# Variants of a minibinder against a DUF5629 domain-containing protein

The target was a DUF5629 domain-containing protein from Gammaproteobacteria.

Target sequence: MSSETPLLIDELETADMLIIDDLHAWQFALNEALLDDADAAAEANQPFASEDILLTIDLVDGRTRRQWQFSYNQIMEAQRQPDGESWLLEGPHRLRCLSAIGGEDEDE

Starting binder sequence: SDYMKAYEIFEKLAKEQGIKGEIEADIIDDLIIMKATSKNYTLNMFYHGGRALAFIEDKKGNYLPVMKN

All structures and outcomes described here were computed, and none has been confirmed by experiment.

1. The F55Y/Y63V variant was predicted to bind far less tightly than the starting design, which remained the running best. Binder F55, on strand 4, had rested against target M17 and H24, while Y63 reached from a loop to target I19, H24 and L98. The variant could not be placed reliably on the target, and the damage could have come from the added hydroxyl, the lost ring or both.

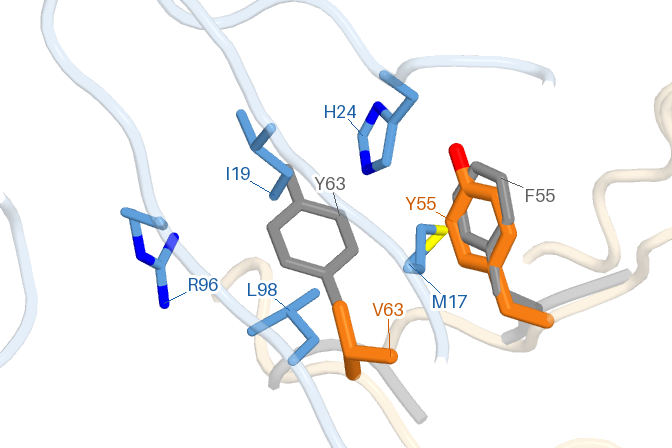
F55Y/Y63V overlaid on the earlier pose, with old side chains in gray, new ones in orange and target M17, I19, H24, R96 and L98 in blue. The close-ups each come from a single predicted structure, whose polar contacts are dashed; the text follows the consensus of the predictions, so the two can differ.

2. Made alone in the running best, F55Y greatly loosened predicted binding. The phenylalanine's contacts with target M17 and H24 gave way to an uncertain pose, so one hydroxyl was enough to cause a large loss without any change at position 63. This spot may lack the room or the hydrogen-bond partner that a tyrosine needs.

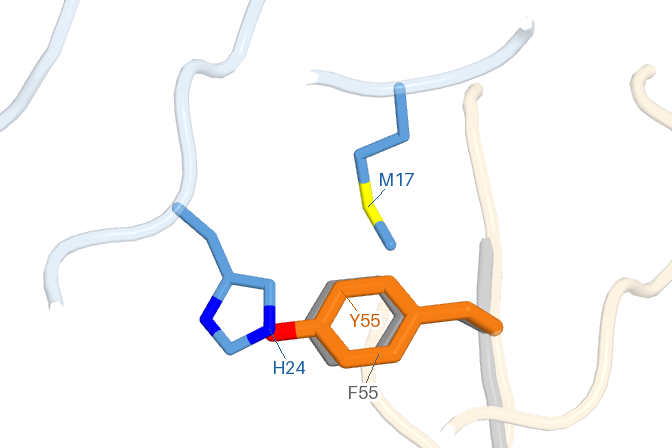
F55Y overlaid on the earlier pose beside target M17 and H24.

3. For L31N/F55M, the takeaway was that predicted binding deteriorated sharply. Binder L31, on strand 2, had lain against target W26, and F55 against M17 and H24. Asparagine put a polar amide at a hydrophobic contact, and methionine replaced a rigid ring with a flexible chain. Either could explain why no well-defined complex emerged.

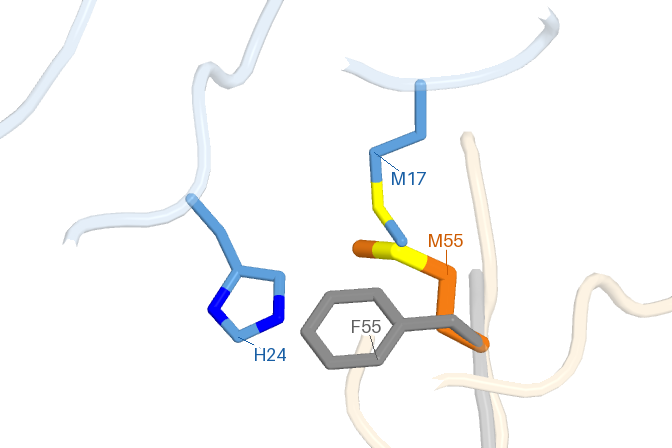
The F55M change superimposed near target M17 and H24.

4. F46Q rendered the binder far weaker in the prediction and left its position on the target unresolved. From strand 3, binder F46 had contacted target H24 and W26. Glutamine offers much less nonpolar surface than phenylalanine, which suggests that these two target residues were better served by a flat, hydrophobic partner.

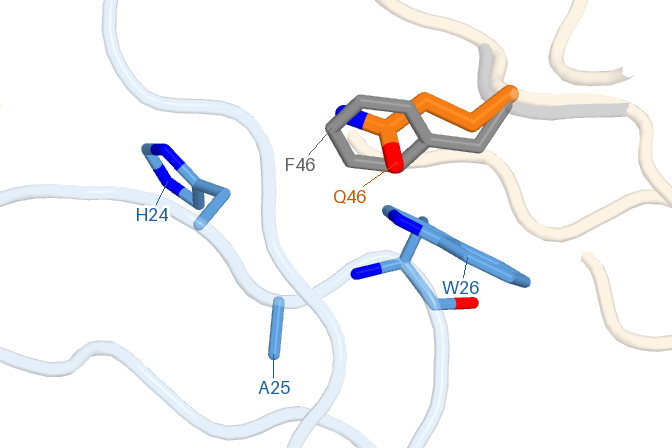
F46Q superimposed near target H24, A25 and W26.

5. Against the target, the H48K/Y63V form was predicted to perform far worse than the running best. Binder H48, also on strand 3, had leaned on target W26, and Y63 had covered I19, H24 and L98. Two rings were removed at once, and with no dependable model of the complex, their contributions could not be separated.

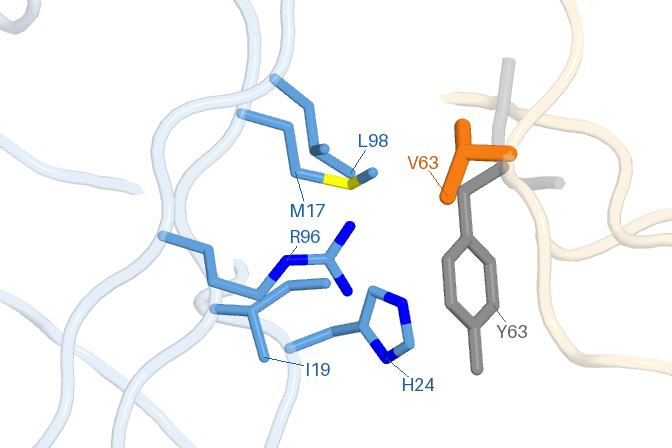
The Y63V change superimposed among target M17, I19, H24, R96 and L98.

6. When H48Q was introduced, the result was much looser predicted binding, with no settled pose. Glutamine can mimic some of histidine's hydrogen bonding, but it has no ring to lay against target W26. The shape of binder H48 therefore probably mattered, a reading that would also fit the earlier lysine variant.

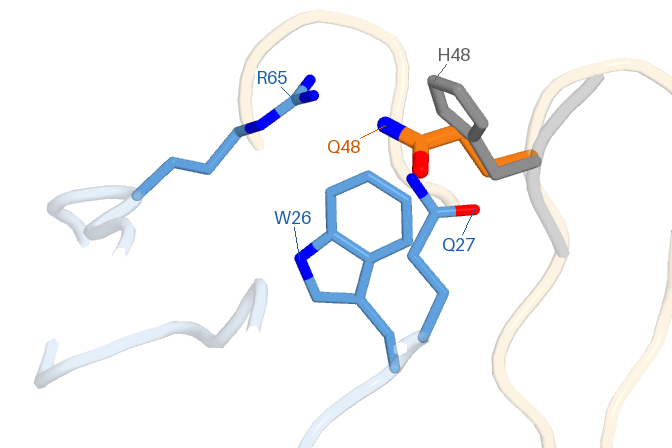
H48Q overlaid on the earlier pose with target W26, Q27 and R65.

7. The complex with the D29E/L64I variant was predicted to be much less tight than that with the running best. Binder D29 had sat in a loop against target R65, whereas L64, on strand 5, only grazed target I101. Both changes were conservative, one keeping the charge and the other the hydrophobicity, yet the docking became unreliable. The old contacts did not explain so large a loss.

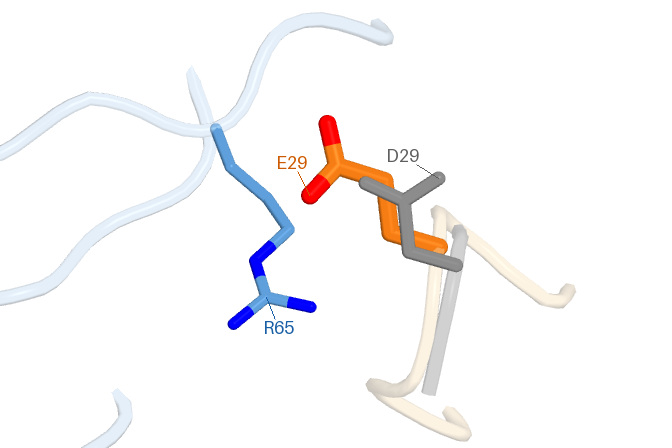
The D29E change superimposed beside target R65.

8. Built into the running best, D29A/F46Y severely weakened modelled binding and gave no trustworthy pose. Alanine removed the binder's carboxylate at position 29, next to target R65, while tyrosine added a hydroxyl to the ring that had met target H24 and W26. The second change resembled F55Y, but the lost charge was an equally plausible cause.

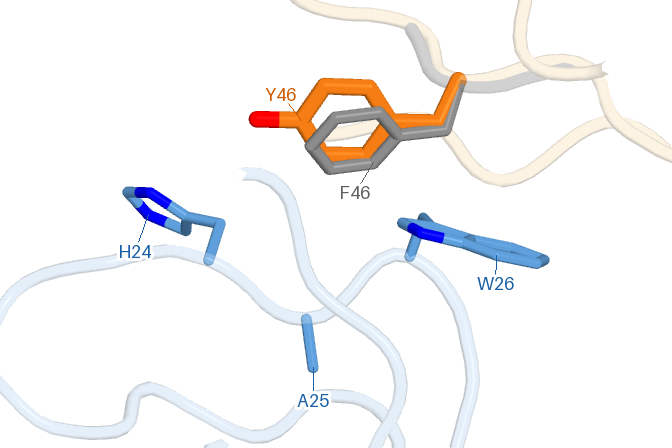
The F46Y change superimposed near target H24, A25 and W26.

9. The verdict on L64P was a steep fall in predicted binding, with the binder's placement left in doubt. Losing the leucine's marginal contact with target I101 seemed too little to account for this. Proline lacks a backbone NH and fits poorly in most strands, so it may have distorted strand 5, where binder P65 and K68 engaged the target.

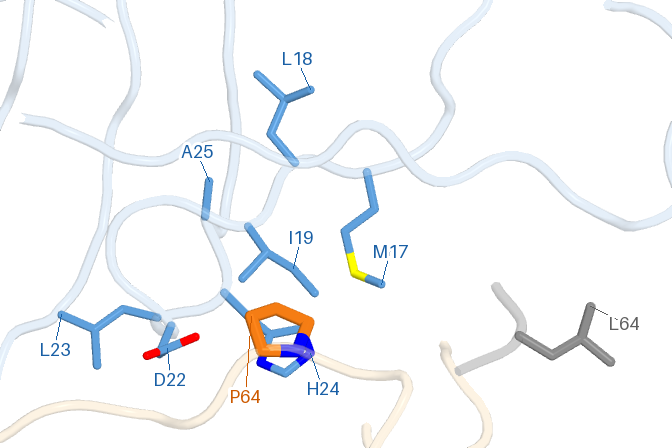
L64P overlaid on the earlier pose, with target residues including M17, I19 and H24.

10. I28W/P65I made the binder much less potent in predicted binding. Binder I28, on strand 1, had nestled against target V60, R63 and R65 and formed a backbone hydrogen bond to R65, while P65 had touched target M17 and S99. A bulky tryptophan might have pushed strand 1 away, but there was no credible pose to check, and P65I could also have contributed.

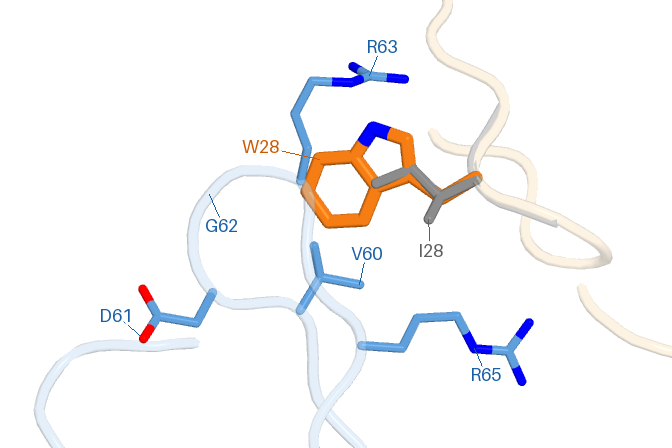
The I28W change superimposed near target V60, R63 and R65.

11. The D29Q form fared far worse than the running best in the prediction, and its binding geometry was unclear. A longer, neutral amide had replaced the binder's aspartate beside target R65. Charge alone might not be the explanation, since the variant carrying glutamate also did badly. A preference for a short acid would fit all three replacements, although only glutamine was tested alone.

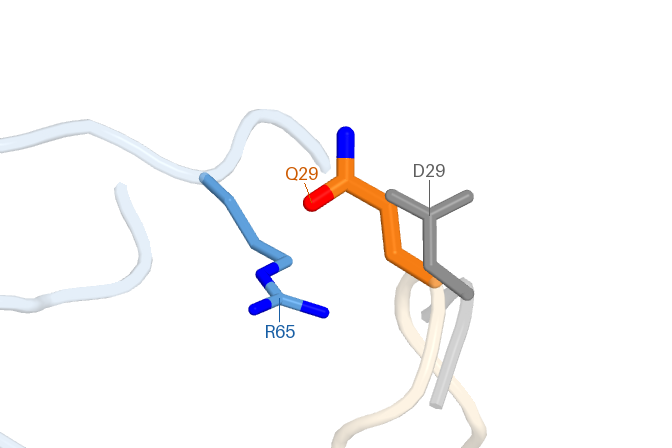
D29Q superimposed beside target R65.

12. Introducing D30Y/F55S led to far looser computed binding. Binder D30 had formed a salt bridge from its loop to target R65, which tyrosine cannot make, and serine offered little to replace the F55 ring against target M17 and H24. Two separate parts of the interface were altered together, and no convincing complex remained to show which mattered more.

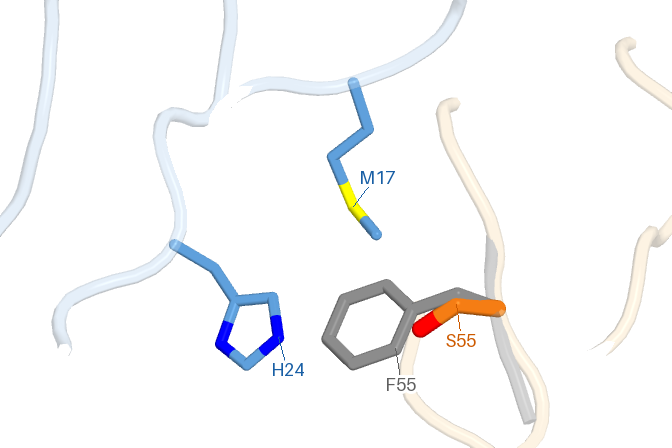
The F55S change superimposed near target M17 and H24.

13. The I28H/L31M variant was predicted to hold the target far less tightly than the running best, which was still the starting design. Histidine brought a polar ring to the site where binder I28 had fitted against target V60, R63 and R65, and methionine replaced the branched leucine at target W26. The pose was again uncertain. Both variants at position 28 were consistent with a need for a compact aliphatic residue, but neither isolated it.

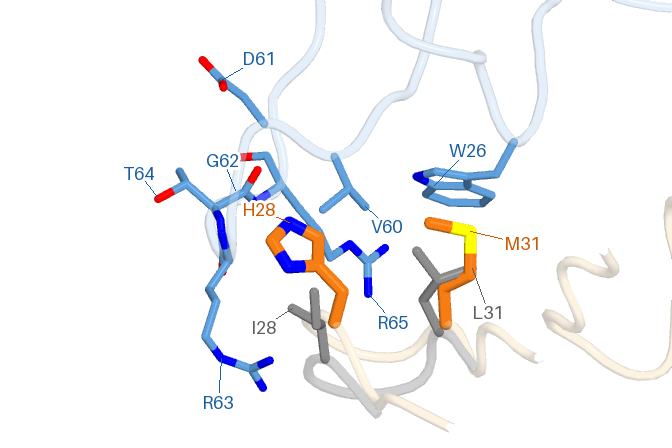
I28H/L31M superimposed among target W26, V60, R63 and R65.

14. Engineered into the running best, L64I/P65K greatly tightened predicted binding, and both changes were carried forward. Binder I64 only brushed target I101, as the leucine had. K65 gave up the proline's contacts with target M17 and S99 and instead lay against E106, forming a salt bridge. Elsewhere, binder E57 and Y63 gained hydrogen bonds to target H24, and Y63 also met M17. The new charge pair may have helped, as may freeing strand 5 of a proline, but neither change was tested alone.

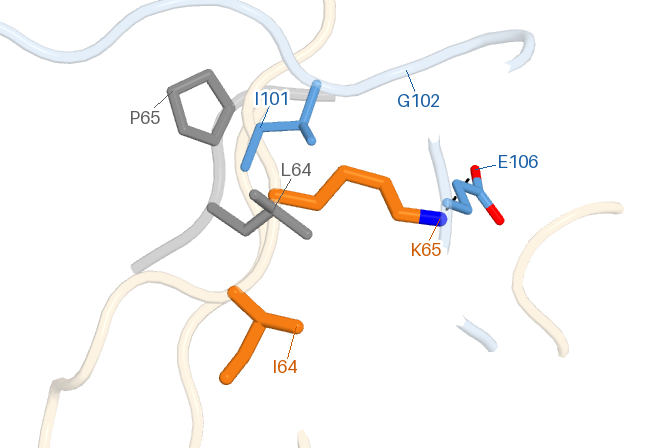
L64I/P65K near target I101, G102 and E106, with the old binder laid onto the new pose.

15. For Y63V, the takeaway was that predicted binding improved, and this variant became the running best. Binder Y63 had contacted target M17, I19, H24 and L98 and hydrogen-bonded to H24, whereas valine kept only the L98 contact. The contacts thus did not explain the gain, though a smaller residue may have let the loop settle more easily. The same change had appeared in variants 1 and 5, whose losses may have reflected its partner changes or the absence of L64I/P65K.

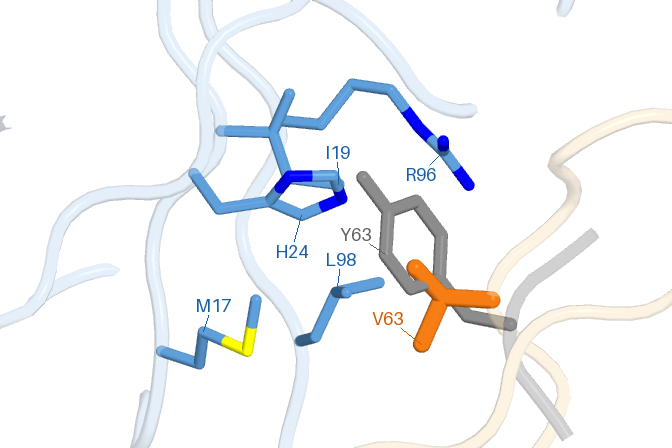
Y63V among target M17, I19, H24, R96 and L98.

16. F55Q/V66F left the binder with far weaker predicted affinity than the running best. Binder V66, on strand 5, had been tucked against target M17, L98 and A100, and F55 still met M17 and H24. Phenylalanine may have been too large for the valine's site, while glutamine removed the ring at position 55. Either could have spoiled the packing around M17, and no reliable pose was available to distinguish them.

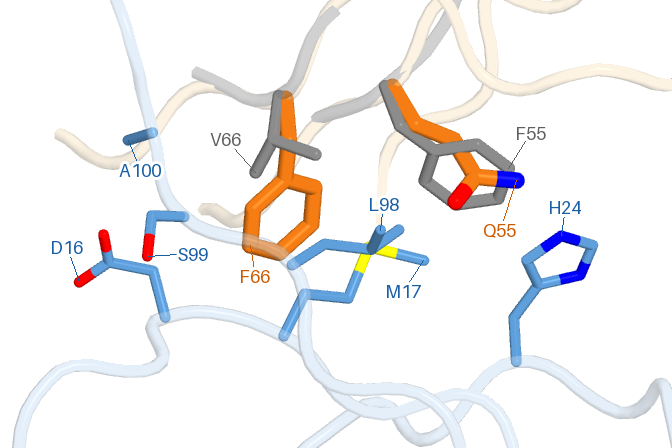
F55Q/V66F superimposed among target M17, H24, L98 and A100.

17. Against the target, the D30E/N69Y form was predicted to perform worse than the running best, and it was not kept. Binder E30 retained the salt bridge to target R65, and the binder's terminal residue 69 made no persistent contact as either asparagine or tyrosine. Glutamate's extra flexibility may have carried a cost, but the contacts gave no clear reason for the decline.

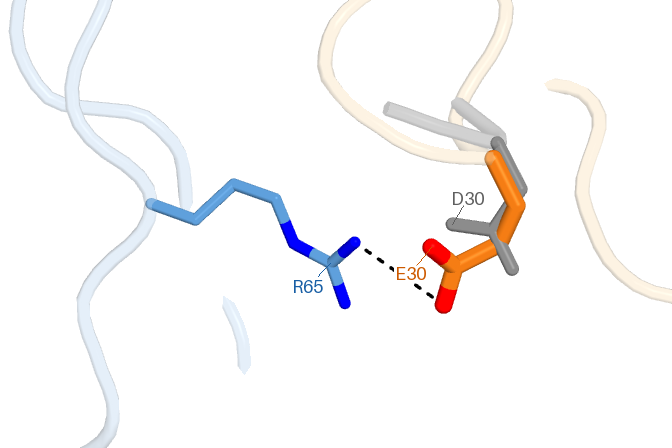
The D30E change beside target R65.

18. With E57N/V66N introduced, predicted binding became much looser, and the running best stood. Binder E57, on strand 4, had by then only a glancing contact with target H24, whereas V66 sat against the nonpolar M17, L98 and A100. Placing an amide on that patch seemed the likelier problem, although the changes were not separated and the variant had no well-determined pose.

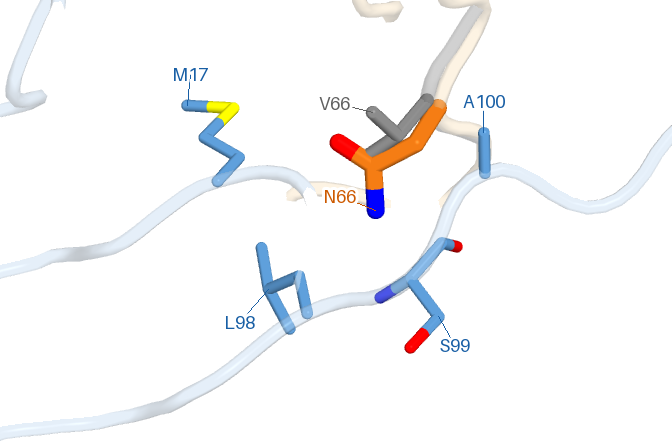
The V66N change superimposed among target M17, L98, S99 and A100.

The best design overall was variant 15, which carried Y63V/L64I/P65K. It was predicted to bind far better than the starting design, and its interface was modelled with confidence.

Final binder sequence: SDYMKAYEIFEKLAKEQGIKGEIEADIIDDLIIMKATSKNYTLNMFYHGGRALAFIEDKKGNVIKVMKN

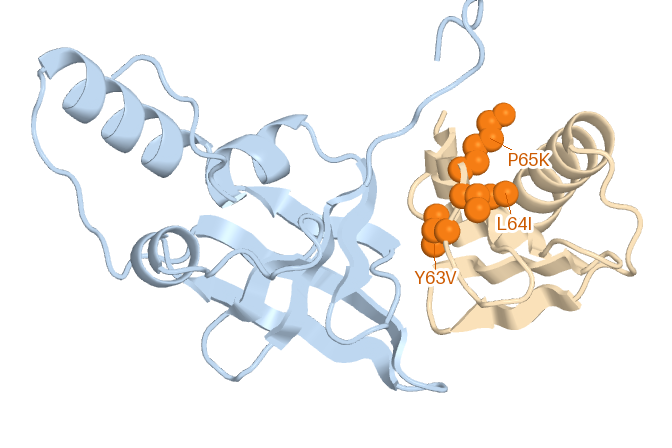
The whole final complex, with the target in pale blue, the binder in pale orange and the Y63V/L64I/P65K side chains as orange spheres.

The predictions favored a binder that laid a largely hydrophobic sheet over target M17, H24 and W26. Binder L31, F46, H48 and L53 gathered around W26, with F46 also meeting H24 and A25, L53 reaching M17, and F55 spanning M17 and H24. Single changes supported keeping phenylalanine at 46 and 55 and histidine at 48. Nearby, small hydrophobic residues suited the surface around target L98, with binder V63 against L98 and V66 against M17, L98 and A100.

At target R63 and R65, the predictions favored short acids around a compact aliphatic residue. Binder D26 paired with R63, D29 and D30 paired with R65, and I27 and I28 made backbone hydrogen bonds, with I28 also resting on V60. At the binder's other end, K68 paired with target D16. I64 and K65 were favored together, although the salt bridge from K65 to target E106 was not among the final design's contacts and should not be assumed essential.

The clearest things to avoid were a hydroxyl on the binder's ring at 55, glutamine at 29, 46 or 48, and proline at 64. Bulky or polar residues at 28 and 66 were also disfavored in the predictions, though that evidence came only from paired changes.